# Shaping a minibinder for a SnoaL-like protein

The starting design is a helical minibinder of 91 residues, set against a SnoaL-like domain-containing protein from Actinomycetes. Its first two helices lie across the target's surface loops, with helix 1 also reaching neighbouring strands. All structures and binding effects here are computed, not measured.

Target sequence: MIELDRNHLVDCITARLAVTDQPRQRAMLERMRVHAAAERDGDLDTLVGTLGPATNYHFWQLTGDVGPKTRDGVTEYYRTLVENNGHILEFHCERMVVDDHCIVIEGRLTMIQPGALLMQHPLAAGMAEAGKNYLLRMRNVIFWSFDEDLMIIGEDSYTGGPIEVRALEDHELPPDFAALVQS

Starting binder: NDEGDAFTLRFQYIEQIMLFTGDMELIEAANALIPKIDLETSVRLLRNLAEAARRGLSPGEIERLRDALQAAVDSDDPQAAAQRLADEVGQ

The two are predicted to dock like this:
Amino acid sequence: MIELDRNHLVDCITARLAVTDQPRQRAMLERMRVHAAAERDGDLDTLVGTLGPATNYHFWQLTGDVGPKTRDGVTEYYRTLVENNGHILEFHCERMVVDDHCIVIEGRLTMIQPGALLMQHPLAAGMAEAGKNYLLRMRNVIFWSFDEDLMIIGEDSYTGGPIEVRALEDHELPPDFAALVQS
Amino acid sequence: NDEGDAFTLRFQYIEQIMLFTGDMELIEAANALIPKIDLETSVRLLRNLAEAARRGLSPGEIERLRDALQAAVDSDDPQAAAQRLADEVGQ
């Protein structure tokens, strides 16, 4: 059975806030925490509400930059993610760097993706099946950018090393996953 | 489990093919063939393609492989065509 700590990033942000005194850095961390918690909970309205008007994402992967562009594009990305239960994940944050404009996190991303979403991945399209669930595990570095109003305008990710992808049987799913996907 | 392990292995081979060739059309042709063939054949084909890509493939060789993969997809017997292609690529 796969164990996901879906609170790990939120908890890491909370821990960093406890030792951060700079007002702008605190406000950025608080915005990021609202965003991360909303994503954890599938709260699309709150999630999109953290985005600034200049929002533009870059996801640098083996196939190039596959990140959604513009605020409307990123909004649609999150809608698709939540509606298809692709937000069921743990970011195990191993390192966090904070300056006045950007927060960088580095760690292991573990996610459970339905086959319907994975079938859209160009490297897995012939192997993924819509009725199955898949474990994805990868190392990521993510740069979070903030505008002058402390709104999030970027998540620029770099995927390092091989992506682990494997099919899961139903008994391997975390206990709360089954409740989430039946809606 | 054996199905999950075979999925992981094939995905790793596809990543290697992409890394060494940079050719999305080749990947698309391989992915079109995979659902038409048995698991053992798909593992062997992808392994042999990944090894060939790692050793180096010319643009002409990549084009021929794309065409061969698509021909296997369109074949009356994709399983047999894929087995022959895996043999040829493994040489």
């Amino acid at each position: 059975m796969i164990e996901l700590d879906r609170n790990h990033l939120v908890d890491c942000i909370t821990a960093r806030l406890a030792v951060t005194d700079q007002p702008r850095q605190r406000a950025m961390l608080e915005r990021m925490r609202v965003h991360a918690a909303a994503e954890r909970d599938g709260d699309l309205d709150t999630l999109v509400g953290t985005l600034g008007p200049a929002t533009n994402y870059h996801f640098w992967q083996l196939t190039g930059d596959v990140g959604p562009k513009t605020r409307d594009g990123v909004t649609e990305y999150y809608r698709t993610l939540v509606e298809n239960n692709g937000h069921i994940l743990e970011f195990h944050c191993e390192r966090m760097v904070v300056d006045d404009h950007c927060i960088v996190i580095e760690g292991r991303l573990t996610m459970i993706q339905p086959g319907a979403l994975l079938m859209q991945h160009p490297l897995a399209a012939g192997m993924a099946e819509a009725g199955k669930n898949y474990l994805l595990r990868m190392r990521n570095v993510i740069f979070w950018s903030f505008d002058e109003d402390l709104m999030i305008i970027g998540e620029d990710s770099y995927t390092g090393g091989p992506i682990e992808v494997r099919a899961l049987e139903d008994h391997e799913l975390p206990p709360d996953f089954a409740a989430l996907v039946q809606s | 489990n054996d199905e999950g392990d075979a999925f992981t292995l094939r995905f790793q081979y596809i990543e290697q093919i992409m890394l060494f060739t940079g050719d999305m059309e080749l990947i698309e042709a391989a992915n079109a063939l995979i659902p038409k063939i048995d698991l053992e054949t798909s593992v062997r084909l992808l392994r042999n393609l990944a090894e060939a890509a790692r050793r180096g493939l010319s643009p002409g060789e990549i084009e021929r492989l794309r065409d061969a993969l698509q021909a296997a997809v369109d074949s009356d017997d994709p399983q047999a065509a894929a087995q022959r292609l895996a043999d040829e690529v493994g040489q």

Each round mutates the binder and compares it with the reference, the best design so far. Mutations carry forward only when a new reference is declared.

## Round 1

Problem: The binder's Ile27, in helix 2, rests on the target's Leu123. Evaluate tyrosine in place of Ile27: is the predicted binder better, worse or equivalent?

Solution: Much worse. No reliable pose emerges, perhaps because the large, hydroxyl-tipped ring cannot fit where isoleucine does.

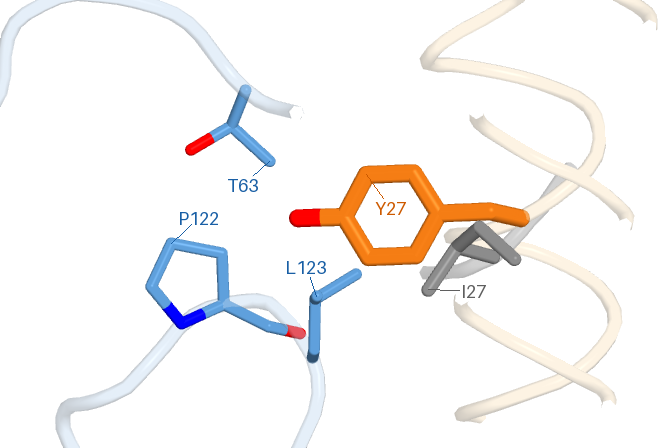
Tyrosine in place of Ile27 near the target's Thr63, Pro122 and Leu123, with the old side chain gray, the new one orange and target residues blue. In every panel, a dashed line is a polar contact in that particular model; some don't hold up in repeat predictions, and the text doesn't count them.

## Round 2

Problem: Glu15, in helix 1, contacts the target's Leu62 and Pro162 and hydrogen-bonds to its Ile163 backbone. Pro35, in helix 2, meets the target's Gly126. What's the verdict on alanine in place of both?

Solution: Unfavourable, with weaker predicted binding. Ala35 still meets Gly126, while Ala15 only grazes Leu62. The missing hydrogen bond may matter, though either mutation could contribute.

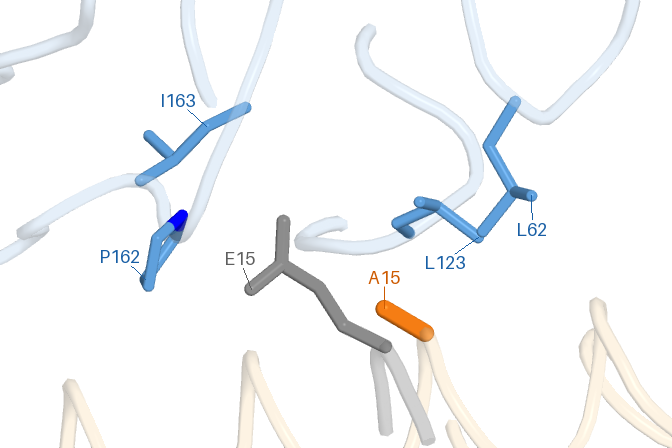
Alanine in place of Glu15, with the target's Leu62, Pro162 and Ile163.

## Round 3

Problem: Phe7, in helix 1, lies against the target's Met127, Tyr134 and Val165. Would tyrosine in place of Phe7, with aspartate in place of the Ile163-bonded Glu15, be a gain or a loss?

Solution: A large predicted loss, with no dependable pose. The hydroxyl may suit this greasy patch poorly, and aspartate may fall short of the target's backbone.

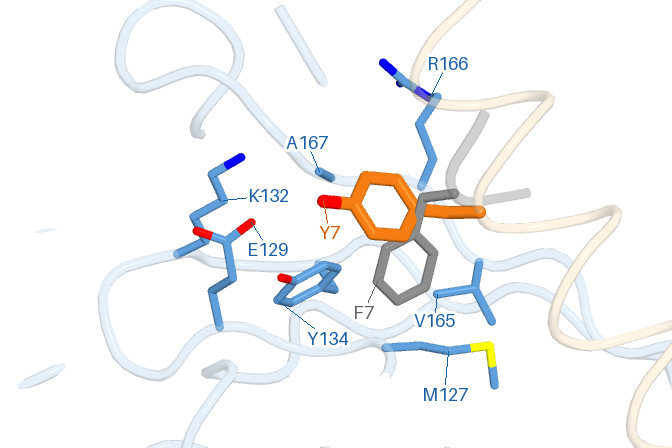
Tyrosine in place of Phe7, with the target's Met127, Tyr134 and Val165.

## Round 4

Problem: Arg54, in helix 3, has no lasting contact with the target. Sort glutamate in place of Arg54 into one of three bins: stronger binder, weaker binder or no change.

Solution: Stronger binder, as predicted, and the new reference. Glu54 also stays clear of the target, so contacts don't explain this charge reversal's benefit.

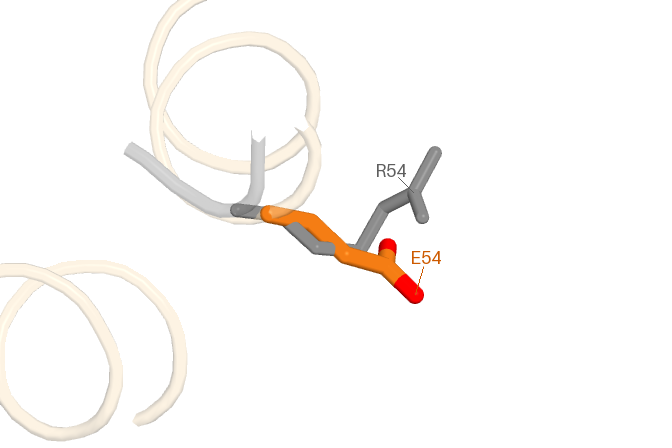
Glutamate in place of Arg54, with no target residue near enough to draw.

## Round 5

Problem: Evaluate phenylalanine in place of Ile27, which leans on the target's Leu123: better, worse or equivalent?

Solution: A worse binder is predicted. The ring reaches the target's Thr63 and Pro122 as well as Leu123, but the binder's Ile14 and Met18 lose Leu123, and its Phe11 loses Met127. As with tyrosine, bulk here probably disturbs the seating of helix 1.

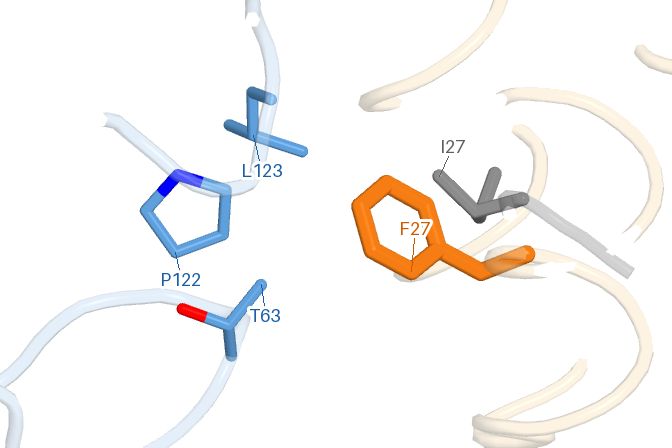
Phenylalanine in place of Ile27, with the target's Thr63, Pro122 and Leu123.

## Round 6

Problem: The binder's terminal Asn1 now brushes the target's Glu169. Phe11, in helix 1, nestles among the target's Leu123, Ala124, Met127, Ile163 and Val165. What's the verdict on arginine in place of Asn1 and tyrosine in place of Phe11?

Solution: Unfavourable in the prediction. Arg1 finds no stable partner, Tyr11 keeps the same neighbours, and the binder's Thr8 gains a backbone-to-backbone hydrogen bond with Val165. Burying a hydroxyl may be costly, but neither mutation is tested alone.

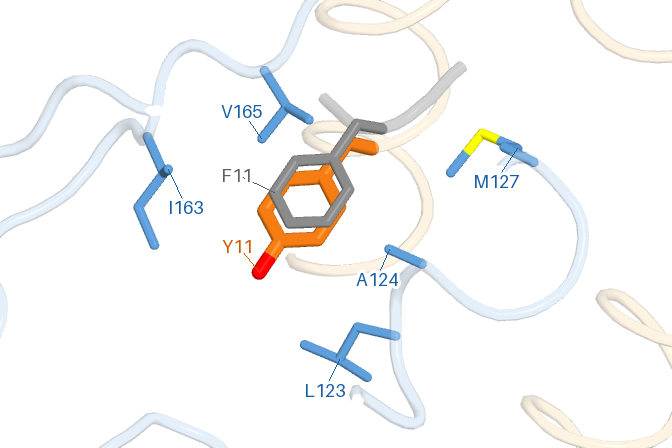
Tyrosine in place of Phe11, with the target's Leu123, Met127, Ile163 and Val165.

## Round 7

Problem: Phe7 now touches the target's Leu118, Met127, Tyr134 and Val165, while Met24, in helix 2, touches its Thr63 and Pro122. Would tyrosine in place of Phe7 and phenylalanine in place of Met24 be a gain or a loss?

Solution: A heavy predicted loss. Tyr7 contacts only Tyr134 and Ala167, and Phe24 only Pro122. Despite some new packing elsewhere, the binder's Glu15 loses its hydrogen bond and Ile27 leaves Leu123, suggesting that the larger side chains shift the interface.

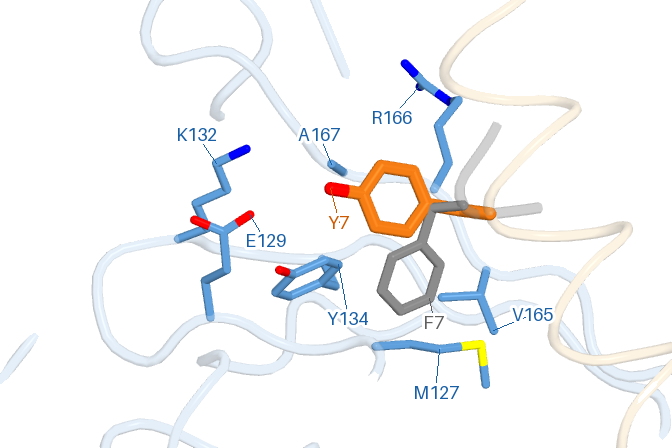
Tyrosine in place of Phe7, with the target's Met127, Tyr134, Val165 and Ala167.

## Round 8

Problem: Glu3, in helix 1, forms a salt bridge with the target's Lys132, close to its like-charged Glu129. Glu15 bonds to the target's Ile163. Where does aspartate in place of Glu3, with glycine in place of Glu15, belong: stronger, weaker or no change?

Solution: Weaker, by prediction. Asp3 loses the bridge, and Gly15 merely skims the target's Leu62 and Leu123. Other contacts reshuffle. Both replacements probably lack reach, and glycine may also loosen the helix.

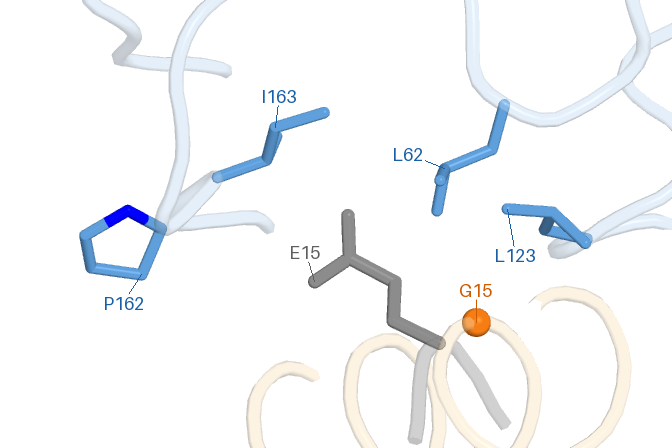
Glycine in place of Glu15, with the target's Leu62, Leu123, Pro162 and Ile163.

## Round 9

Problem: Asn1 makes only glancing contact with the target's Glu169. Evaluate glycine in place of Asn1: better, worse or equivalent?

Solution: About equivalent in predicted binding, so the reference stands. Gly1 brushes the same residue, suggesting that the side chain at this loose end contributes little.

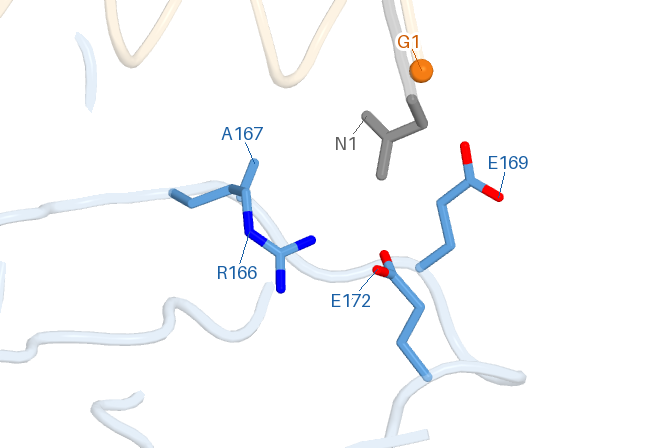
Glycine in place of Asn1, with the target's Glu169 and Glu172.

## Round 10

Problem: Phe11 sits between the target's Leu123 loop and its Ile163 and Val165. What's the verdict on glycine in place of Phe11?

Solution: Strongly unfavourable: the prediction yields no trustworthy complex. Removing the ring presumably empties a central hydrophobic contact while making helix 1 more flexible.

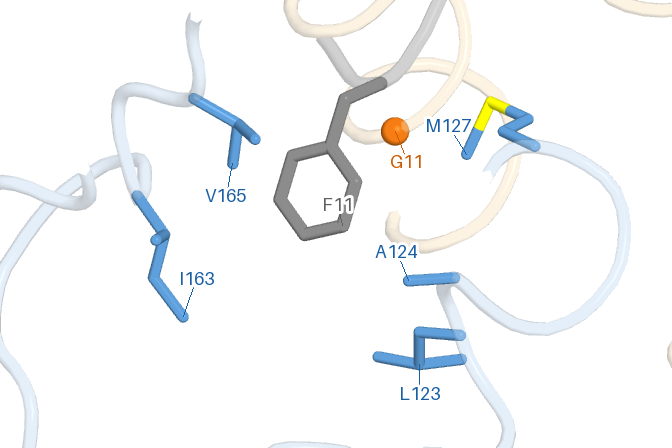
Glycine in place of Phe11, with the target's Leu123, Met127, Ile163 and Val165.

## Round 11

Problem: Glu3 pairs with the target's Lys132, and Pro35 rests on its Gly126. Would aspartate in place of Glu3 and alanine in place of Pro35 be a gain or a loss?

Solution: A predicted loss. Ala35 keeps Gly126, but the salt bridge vanishes again and the binder's Met18 leaves the target's Leu123. Aspartate seems too short, although alanine may share the responsibility.

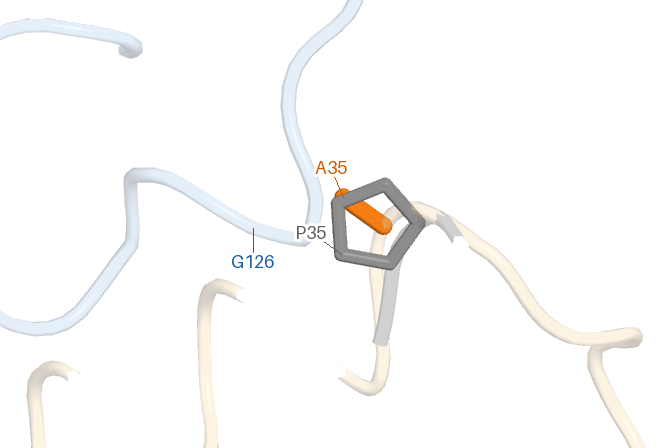
Alanine in place of Pro35, with the target's Gly126.

## Round 12

Problem: Phe7 spans the target's Leu118, Met127, Tyr134 and Val165, and Leu19, in helix 1, covers its Leu62. Sort isoleucine in place of Phe7, with glycine in place of Leu19: stronger, weaker or no change?

Solution: A weaker predicted binder. Ile7 retains only Tyr134 and Val165, and Gly19 holds nothing. The binder's Met18 also leaves Leu62, and Glu15 loses its hydrogen bond. Thinner packing at both ends of this face is a plausible cause.

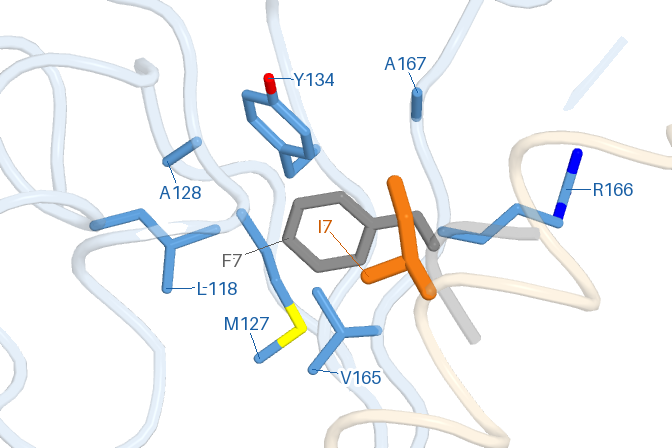
Isoleucine in place of Phe7, with the target's Leu118, Met127, Tyr134 and Val165.

## Round 13

Problem: Ile14, in helix 1, lies on the target's Leu123 and Met127. Gln79, in helix 5, makes no persistent target contact. Evaluate lysine in place of Ile14 with glutamate in place of Gln79: better, worse or equivalent?

Solution: Predicted to be much better, and both mutations join Glu54 in the new reference. Lys14 keeps both contacts and adds a hydrogen bond to the target's Ala125 backbone, while Glu79 remains out of contact. Nearby packing adjusts, with the binder's Phe7 gaining Ala128 and Phe11 losing Met127. Lysine plausibly suits this loop because its hydrocarbon stem covers greasy side chains while its amine reaches a carbonyl, but its share of the gain is not isolated.

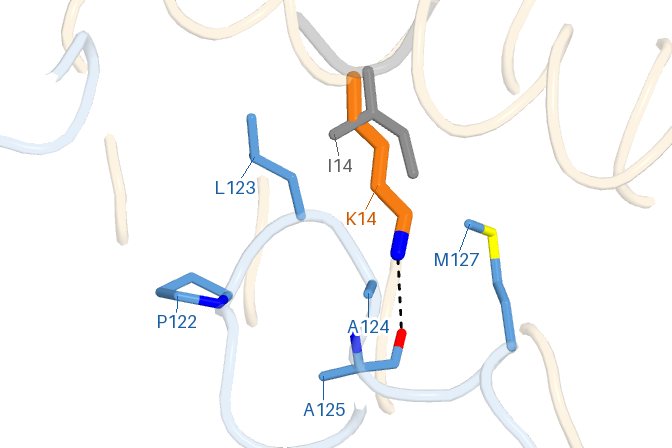
Lysine in place of Ile14, with the target's Leu123, Ala125 and Met127.

## Round 14

Problem: Arg10, in helix 1, lies along the target's Met127. What's the verdict on tryptophan in place of Arg10?

Solution: Very unfavourable, with much weaker predicted binding. Trp10 still touches Met127, but the binder's Lys14 loses its bond to Ala125 and Pro35 leaves Gly126. The rigid ring may crowd a loop that flexible arginine accommodates.

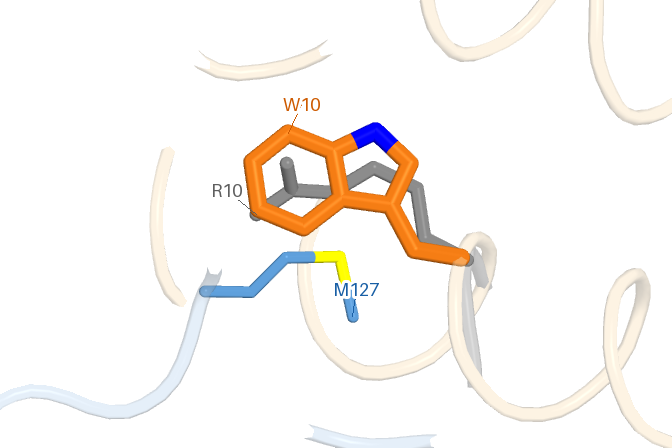
Tryptophan in place of Arg10, with the target's Met127.

## Round 15

Problem: Phe7 contacts the target's Leu118, Met127, Ala128, Tyr134 and Val165. Met18, in helix 1, now contacts its Leu62 and Thr63. Would methionine in place of Phe7 and glutamine in place of Met18 be a gain or a loss?

Solution: A loss is predicted. Met7 trades Leu118 for Arg166, and Gln18 keeps only Thr63. The binder's Gln12 gains a bond to the target's Ile163 backbone, but Glu3's salt bridge breaks. Losing hydrophobic contact with both leucines may outweigh the additions.

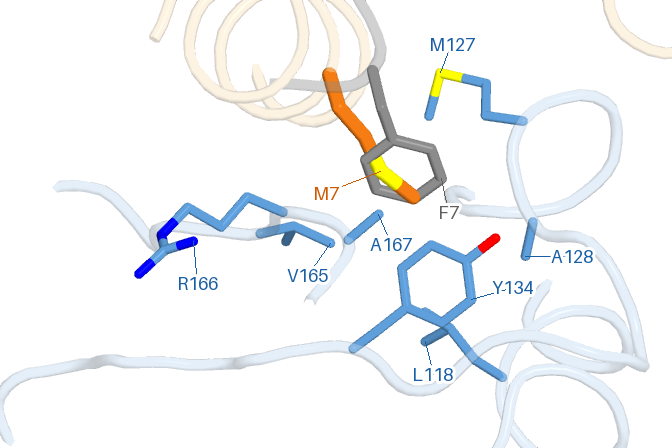
Methionine in place of Phe7, with the target's Leu118, Met127, Tyr134 and Arg166.

## Round 16

Problem: Asn31, in helix 2, hydrogen-bonds to the target's Pro122 backbone and touches its Ala125. Which bin takes proline in place of Asn31: stronger, weaker or no change?

Solution: Weaker predicted binding. Pro31 keeps Ala125 but cannot donate a hydrogen bond, and it may strain the helix. The binder's Lys14 picks up a bond to Pro122, apparently without compensating.

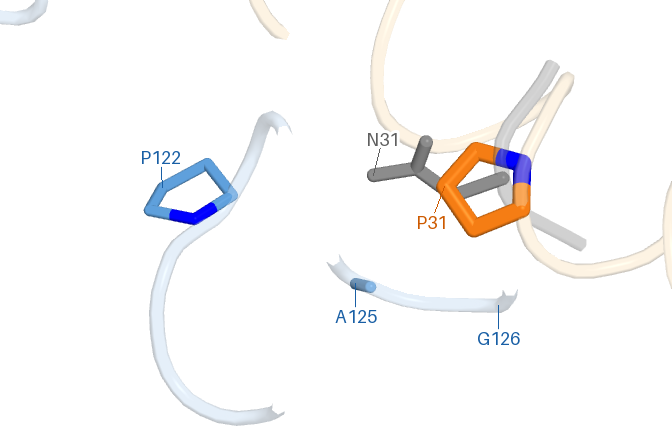
Proline in place of Asn31, with the target's Pro122, Ala125 and Gly126.

## Round 17

Problem: Phe7 occupies the patch around the target's Leu118, Met127 and Val165. Evaluate tyrosine in place of Phe7 on its own: better, worse or equivalent?

Solution: Far worse in the prediction, with no settled pose. The hydroxyl is the only difference, so the patch probably lacks room or a polar partner for it. This may also help explain rounds 3 and 7.

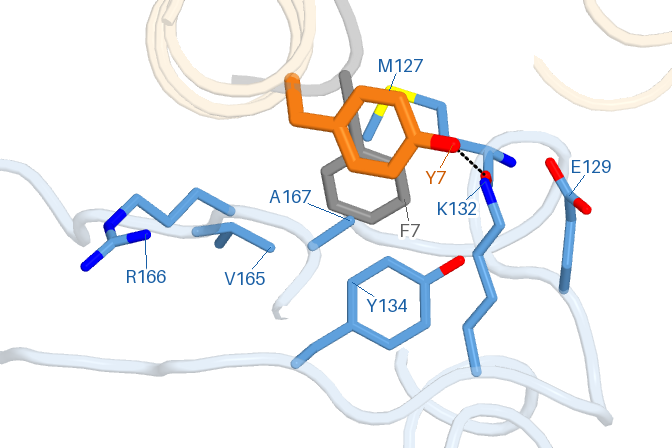
Tyrosine in place of Phe7, with the target's Met127, Tyr134 and Val165.

## Round 18

Problem: Phe7 fills that same patch, while Lys14 lies on the target's Leu123 and Met127 and bonds to its Ala125. What's the verdict on isoleucine in place of Phe7 and tryptophan in place of Lys14?

Solution: Sharply unfavourable, with no convincing predicted arrangement. Isoleucine may underfill its site, and tryptophan may crowd the loop while giving up lysine's hydrogen bond.

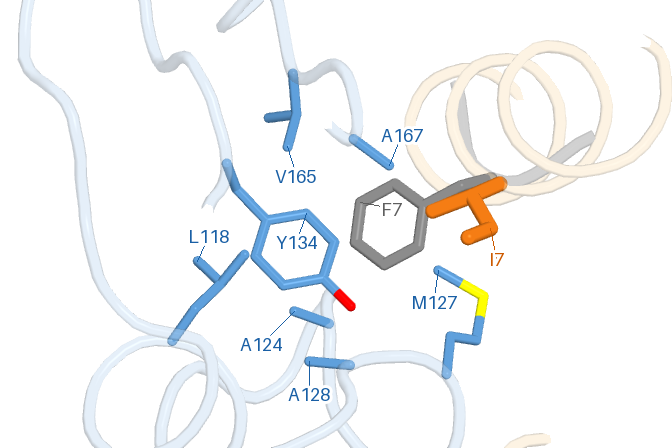
Isoleucine in place of Phe7, laid onto the earlier design's pose, with the target's Leu118, Met127, Tyr134 and Val165.

## What this target wants

The best design comes from round 13 and carries Lys14, Glu54 and Glu79. It is predicted to bind far better than the start, with a confidently modelled interface.

Final binder: NDEGDAFTLRFQYKEQIMLFTGDMELIEAANALIPKIDLETSVRLLRNLAEAAERGLSPGEIERLRDALQAAVDSDDPEAAAQRLADEVGQ

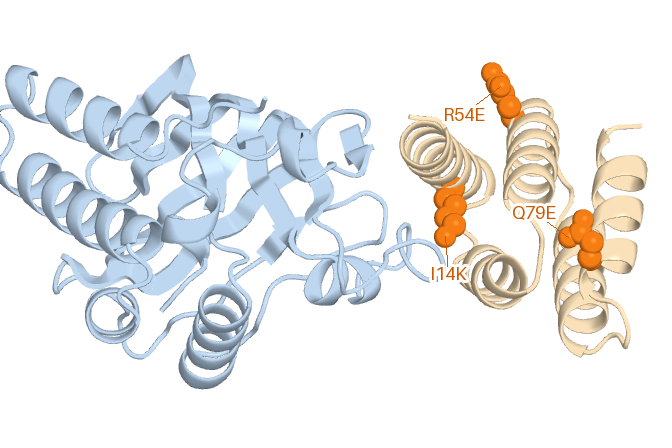
The final complex, with the target pale blue, the binder pale orange and side chains that differ from the start as orange spheres.

The predictions favor phenylalanine at binder positions 7 and 11, packed between the target's Leu118–Ala128 stretch and its Val165 region. Around that core they favor long, flexible side chains: Arg10 along the target's Met127, Lys14 reaching its Ala125 backbone, Glu15 reaching its Ile163 backbone and Glu3 pairing with its Lys132. Binder Met18 and Leu19 cover the target's Leu62, though evidence for these and for positions 3, 14 and 15 comes from paired mutations.

On helix 2, the predictions favor compact Ile27 against the target's Leu123 and hydrogen-bonding Asn31 beside its Pro122. Position 1 tolerates glycine, and the remote Glu54 helps for reasons the contacts leave open.

They disfavor tyrosine at binder position 7, aromatic bulk at 10 or 27, glycine at 11 and proline at 31, and they suggest caution in shortening side chains that reach polar partners.